# Mutating a minibinder against APOPT family protein CG14806

The target is the mitochondrial APOPT family protein CG14806 from Brachycera.

Target sequence: MLLIRNGTFRSRNMLRLYSHKEMQKTQSYNEKPNPELIKQDYIGPPDKDSNLRPYVRCIPDNETALAKMLRNKRVEVEAWNQDFWAKHNKRFYDEKEDFIKIHHQAGSTDISADEMSVFYKHFLDKNRKIHALYNLSWYIKNFELLILAFRVALQKLLKRRKL

Starting binder: DDDDDDDSESSAESYMEEAEEEEELFLFLFLAFASVLGNAVFGDPNDPDDQFAQSVLDKVMEEIFLQFPQNLNNYLQILREALEQ

Structure prediction before any mutation:
């Protein structure tokens, strides 16, 4: 059931991330820092609505137009992802609550596992296409971020080598 | 009378496996592509300029490894409720 979880942590880049602990890393926060005063990106605790950890993005000094595009794209993708899950999670629990209320009106005080499985199957079937389209969009947006980050990295390299 | 759906738990398990397999495939391809890009242009780990440029890609990798499990957990939490019934 959770077999893929073991596979997702064996990638070559997972080892690279662990080896970069001495490099500049996103810091965690419990109280949101003032975006105007930070020198690096911060990440907060999971948002109660989306279960996603929000970022607070630093605006670097002397940021190039291309680097600004990358930062703006990160903010845009994060907002899109946050909004999708916040709305999806709310709809899931609202529909679950409504299903339970209708069941109570039919004369039952408790709902059995078999009865609840009707709700879960219907919800999963109804949302299968939405989830597929979301995943495709999520993957595409992350490739766009990678390509833009590569462009920024190349720009920085060429500038340092004065090419 | 034809809406007997006694395989709904199996259907939810199929959703979970498919979603996890798609994510694993994407991450493999994404990391392979990022590695090729980094090694082709910023491949010298001892060159400070290469290391500086590589750090931009490394930040994307760090965020991917943080964000993808969170997204998957949201997806799996809803499916997990279905399976625990």
């Amino acid at each position: 059931m959770l077999l893929i979880r073991n596979g997702t942590f064996r990638s070559r880049n997972m080892l690279r991330l662990y080896s970069h602990k001495e490099m500049q890393k996103t810091q965690s926060y419990n109280e949101k820092p003032n975006p105007e005063l930070i020198k690096q990106d911060y990440i907060g605790p999971p948002d109660k609505d989306s279960n996603l950890r929000p970022y607070v993005r630093c605006i670097p000094d002397n940021e190039t137009a291309l680097a600004k595009m990358l930062r703006n794209k990160r903010v845009e993708v994060e907002a899109w992802n946050q909004d999708f899950w916040a709305k999806h999670n709310k709809r899931f629990y609202d529909e679950k609550e409504d299903f339970i209320k209708i069941h109570h009106q039919a004369g039952s005080t408790d709902i059995s596992a078999d009865e609840m499985s009707v709700f879960y199957k219907h919800f999963l079937d109804k949302n299968r296409k939405i989830h597929a389209l979301y995943n495709l969009s999520w993957y595409i947006k992350n490739f766009e971020l990678l390509i833009l980050a590569f462009r920024v990295a190349l720009q920085k390299l060429l500038k340092r080598r004065k090419l | 009378d034809d809406d007997d759906d006694d395989d709904s738990e199996s259907s939810a398990e199929s959703y979970m496996e498919e979603a996890e397999e798609e994510e694993e495939l994407f991450l493999f391809l994404f990391l392979a592509f990022a590695s090729v890009l980094g090694n082709a242009v910023f491949g010298d780990p001892n060159d400070p300029d290469d290391q500086f440029a590589q750090s931009v890609l490394d930040k994307v990798m760090e965020e991917i490894f943080l964000q993808f499990p969170q997204n998957l957990n949201n997806y799996l939490q809803i499916l997990r409720e279905a399976l625990e019934q």

All structures and binding effects here were predicted from computer models of the interface, not measured.

## The binder's second helix

The first variant carried I78E. Binder I78 lay against the rings of target F92 and F123. The prediction was that binding fell steeply. The variant could not be placed on the target with confidence, probably because a carboxylate pays heavily to give up its water among nonpolar rings.

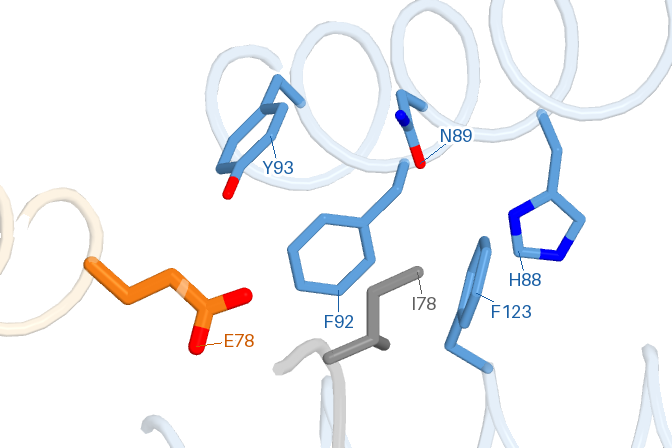
Close-up of I78E laid onto the earlier design's pose, with the old side chain gray, the new one orange, and target H88, N89, F92, Y93 and F123 blue. These views use one predicted model apiece and draw its polar contacts as dashes; only those that persist from model to model count as bonds in the text.

In the same helix, S55H replaced a serine that only grazed target M23. Incorporating it was predicted to reduce affinity greatly. No reliable complex emerged. The ring may have needed more room than was available, but so faint an original contact explains little.

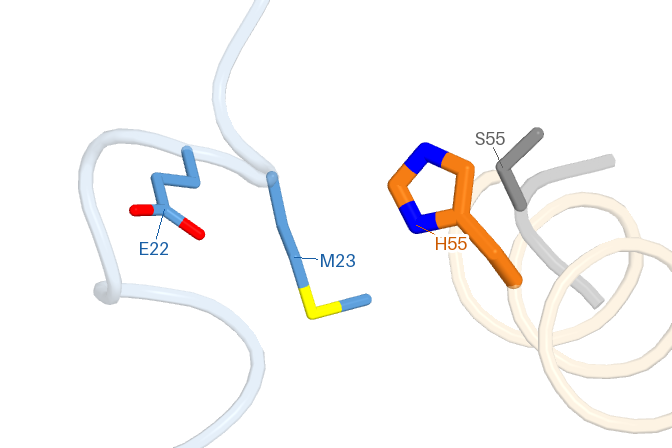
Close-up of S55H with target E22 and M23.

Q67K changed a glutamine that rested on target Y55 and W138. In the model, this mutant looked like an improvement. K67 kept both contacts and formed a salt bridge with target E78, while binder V60 and N71 gained packing on target L146 and W85, respectively. Lysine probably suited the site because its long carbon chain could lie along the rings while its charge reached E78, outweighing repulsion from target R57. Q67K was carried forward into every later variant.

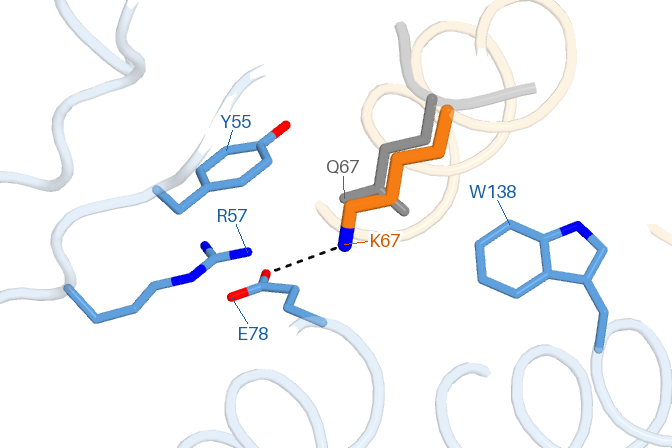
Close-up of Q67K with target Y55, R57, E78 and W138.

## The binder's first helix

Binder E23 had no lasting contact with the target. With E23F, predicted association deteriorated relative to the best design so far. The new ring packed against target Y139, but binder F68, N71 and E81 lost contacts with target N142, W85 and Y120, respectively. The added contact apparently came at the expense of the second helix's fit.

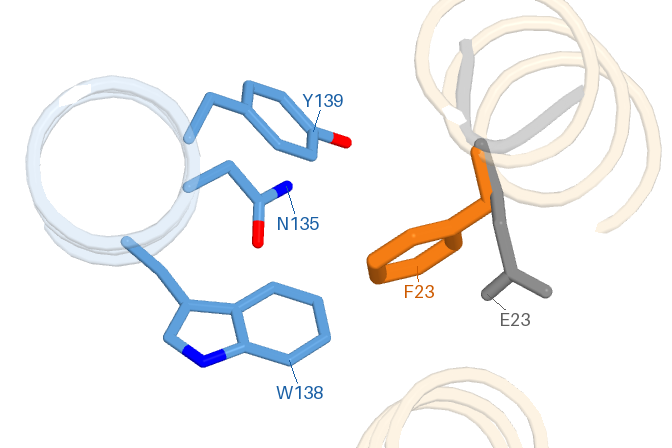
Close-up of E23F with target N135, W138 and Y139.

Y15F removed the hydroxyl from a tyrosine lying against target L124 and R128. The computed verdict was much weaker binding. The model found no dependable binding arrangement. Phenylalanine should offer similar packing, so the hydroxyl may have mattered, although the original contacts did not show why.

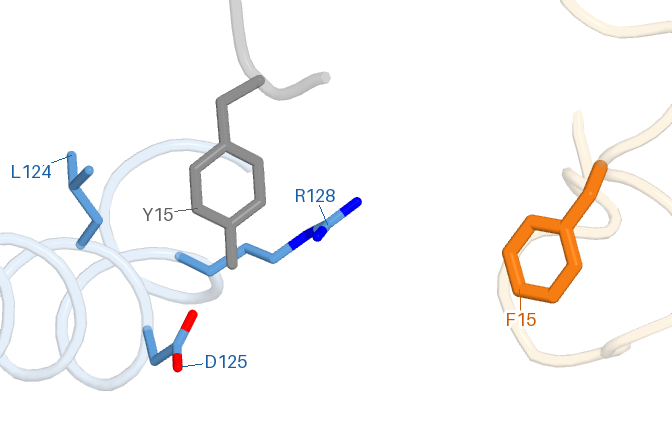
Close-up of Y15F laid onto the earlier design's pose, with target L124, D125 and R128.

## Acidic positions in the loop and helices

In the loop between the binder's helices, D47T replaced an aspartate that formed a salt bridge with target R161. Introducing threonine was expected to lower affinity sharply. T47 made no persistent contact, and although binder N74 and Q77 gained hydrogen bonds, A34 and E81 lost packing. The charge pair probably helped hold the loop against the target's basic C-terminal end.

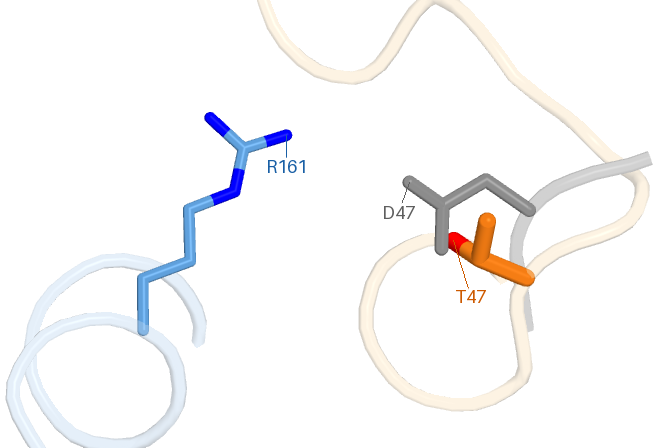
Close-up of D47T with target R161.

E81L altered a residue late in the second helix that packed on target F92 and Y120, hydrogen-bonded to Y93 and Y120, and paired with K96. As modelled, the mutant was a large step backward. Its position on the target became uncertain. Leucine can pack against rings, but it offers neither hydrogen bonds nor charge, which this site seemed to need.

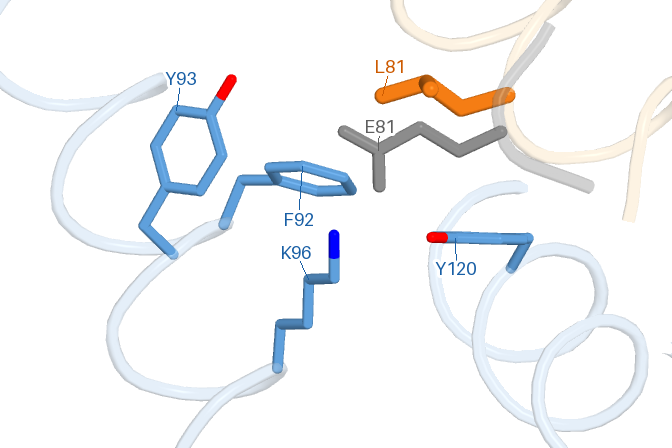
Close-up of E81L with target F92, Y93, K96 and Y120.

Binder E24, in the first helix, only brushed target T8 and R10. With E24Q, predicted association held about level. Q24 made no consistent contact, suggesting that the charge had contributed little. The mutation was not retained.

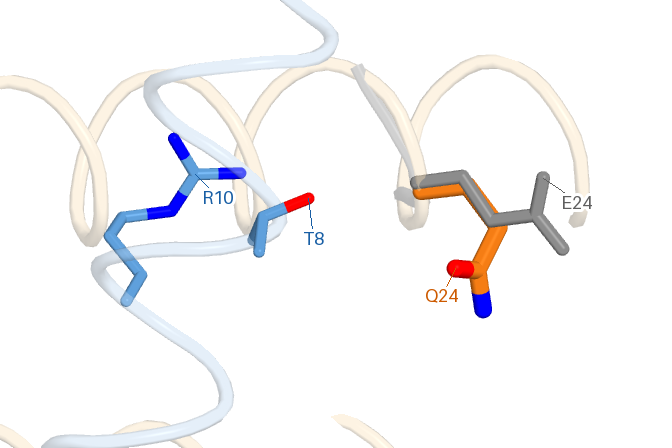
Close-up of E24Q with target T8 and R10.

E24H put a ring at the same position, in place of the glutamate near target T8 and R10. Here the prediction was a severe drop in binding. No convincing complex formed in the model. Since glutamine was tolerated, lost charge was an unlikely cause. Histidine's shape or lower helix propensity might have been responsible, but the contacts left this unexplained.

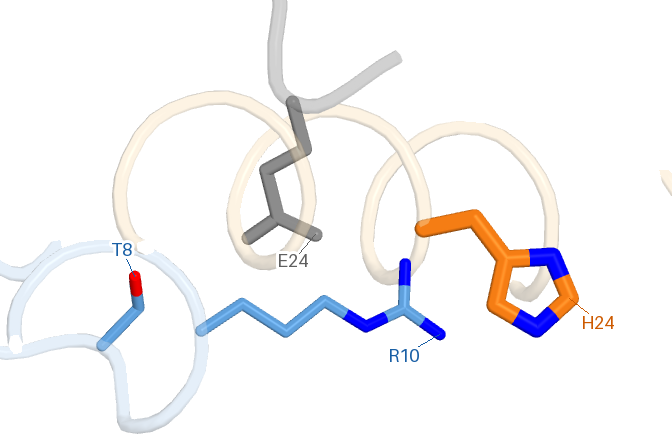
Close-up of E24H laid onto the earlier design's pose, with target T8 and R10.

## The second helix and the target's long C-terminal helix

I78A shortened the isoleucine that, in the best design so far, touched target F92, F123 and L124. Incorporating alanine was predicted to cut affinity drastically. The binder could not be positioned reliably. Taken with I78E, this suggested that the site needed nonpolar bulk, since a small uncharged side chain did not suffice.

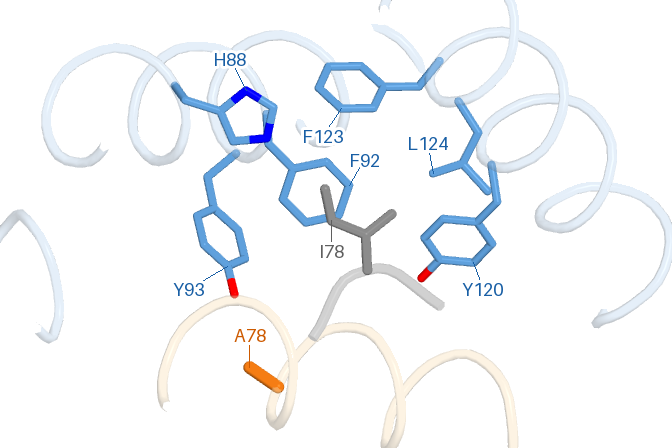
Close-up of I78A laid onto the earlier design's pose, with target H88, F92, Y93, Y120, F123 and L124.

At the start of the second helix, D49Q replaced an aspartate that both packed against target R160 and formed a salt bridge with it. The mutant looked like a major setback in predicted binding. Q49 kept the packing but not the bridge. Binder Q77 gained a hydrogen bond, while A34, A53 and N71 lost packing. As at position 47, the negative charge was probably what counted.

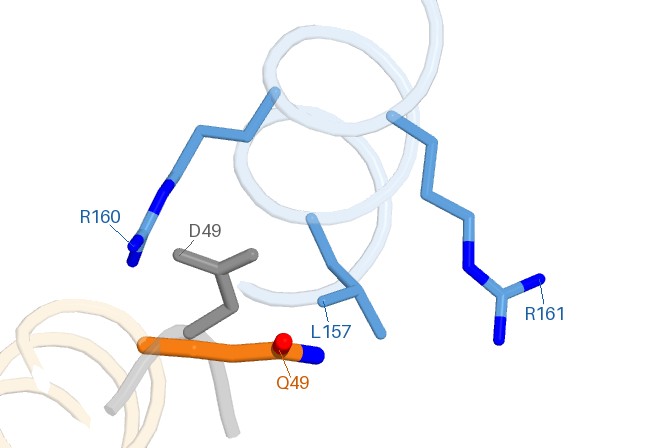
Close-up of D49Q with target L157, R160 and R161.

Binder F68 nestled against target W138, Y139 and N142. With F68L, modelled association deteriorated greatly. Leucine scarcely reached W138 and Y139, and binder A34 and N71 also lost packing. A smaller, branched side chain apparently could not cover this aromatic surface as a flat ring did.

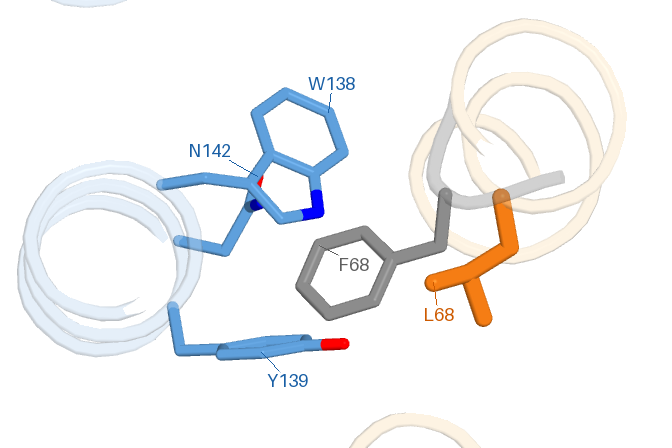
Close-up of F68L with target W138, Y139 and N142.

L37K changed a first-helix leucine that rested on target F150. The forecast was far weaker binding. K37 still touched F150, but binder V56 and N71 lost packing on target K156 and W85, respectively. The contact probably survived at the cost of bringing a charge, with no acidic partner, into a hydrophobic patch.

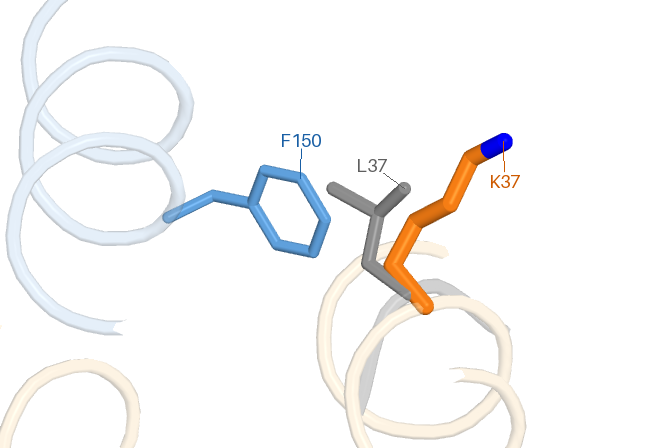
Close-up of L37K with target F150.

## The binder's middle and the target's N-terminal region

K59S shortened a second-helix lysine that formed a salt bridge with target D41 while lying near the like-charged R57. Introducing serine was expected to reduce affinity substantially. S59 had no stable contact, and binder L31, A34 and L57 lost packing. Relief from repulsion apparently did not make up for the lost reach and charge.

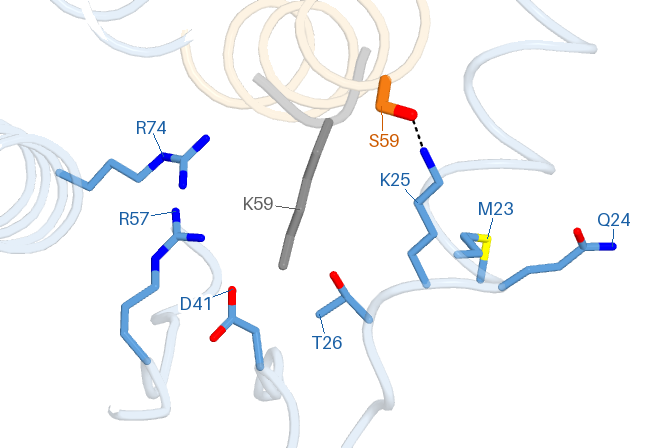
Close-up of K59S with target M23, Q24, K25, T26, D41, R57 and R74.

Next door, D58M replaced an aspartate lying against target Y18 and M23. The mutant's predicted binding looked essentially unchanged. M58 made no regular contact, binder A53, N71 and I78 lost some packing, and binder E9 approached the like-charged target D114. The contacts did not explain why this cost so little, and the mutation was not kept.

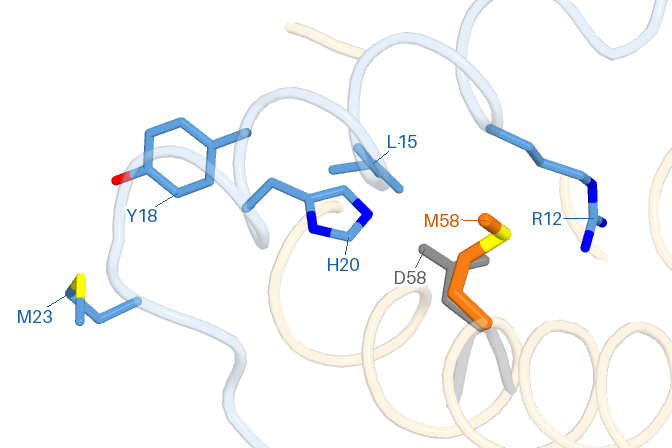
Close-up of D58M with target R12, L15, Y18, H20 and M23.

## Around target N135 and W138

A19L enlarged a first-helix alanine that had no sustained contact with the target. With leucine there, predicted association improved. L19 only skimmed target N135. Binder Q77 gained a hydrogen bond to target N51, while A34 and I78 lost packing on target L146 and L124, respectively. Leucine may have filled spare space or steadied the helices, but the contacts gave no clear reason. A19L joined Q67K in the best design so far.

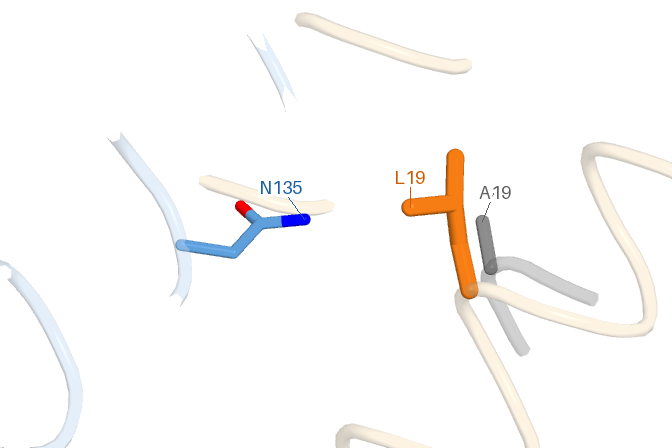
Close-up of A19L with target N135.

F68L was then made in this new background, where the phenylalanine still lay against target W138, Y139 and N142. The prediction was that binding went down, though less steeply than before. L68 again made only glancing contact. Binder F26 gained packing on target F143, but F28 and L31 lost target M14, and N71 lost its hydrogen bond to target W85. Both backgrounds thus pointed to a need for the ring's broad surface.

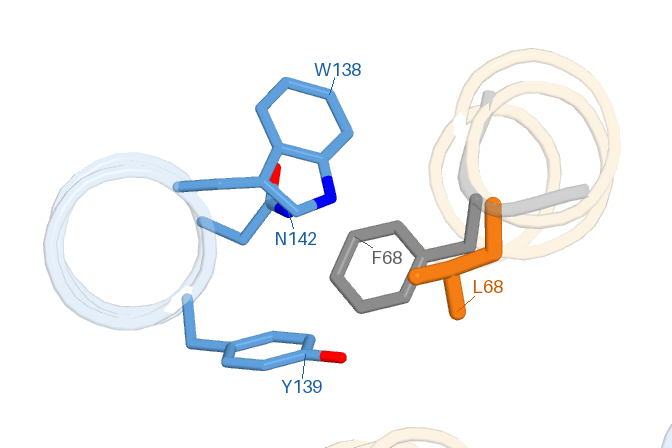
Close-up of F68L with target W138, Y139 and N142.

## What the target wants from a binder

The best design overall combined Q67K and A19L. Its interface was modelled with confidence, and its predicted binding was far better than that of the starting design.

Final binder: DDDDDDDSESSAESYMEELEEEEELFLFLFLAFASVLGNAVFGDPNDPDDQFAQSVLDKVMEEIFLKFPQNLNNYLQILREALEQ

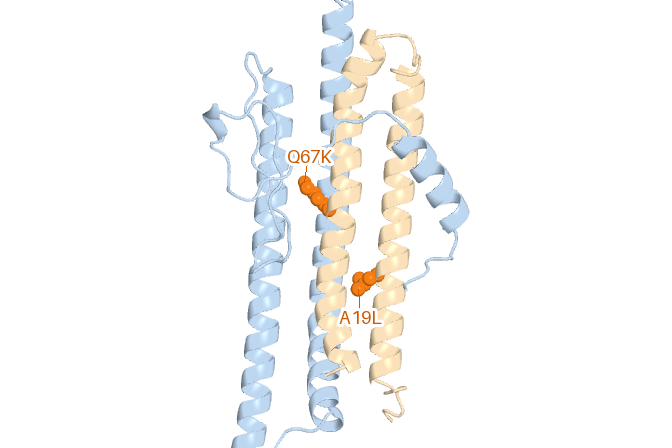
The whole final complex, with the target pale blue, the binder pale orange, and side chains that differ from the start shown as orange spheres.

The predictions favor substantial nonpolar side chains against the target's aromatic patches: isoleucine at binder position 78 against target F92 and F123, phenylalanine at 68 against W138 and Y139, and leucine at 37 against F150. They also favor tyrosine at 15, whose hydrogen bond to target H131 in the final model may explain the preference, and leucine at 19, for less evident reasons.

Around these patches, the predictions favor matched charges: binder D47 and D49 for target R161 and R160, binder E81 for target K96 and Y93, and binder K67 for target E78. Lysine is also preferred to serine at 59, although in the final model it hydrogen-bonded to target Q24 and T26 instead of pairing with D41.

The predictions argue against putting charges into hydrophobic patches, shrinking the side chains that fill them, or neutralizing salt bridges. They also discourage adding rings at binder positions 23, 24 and 55, where little contact with the target did not mean that any side chain would do.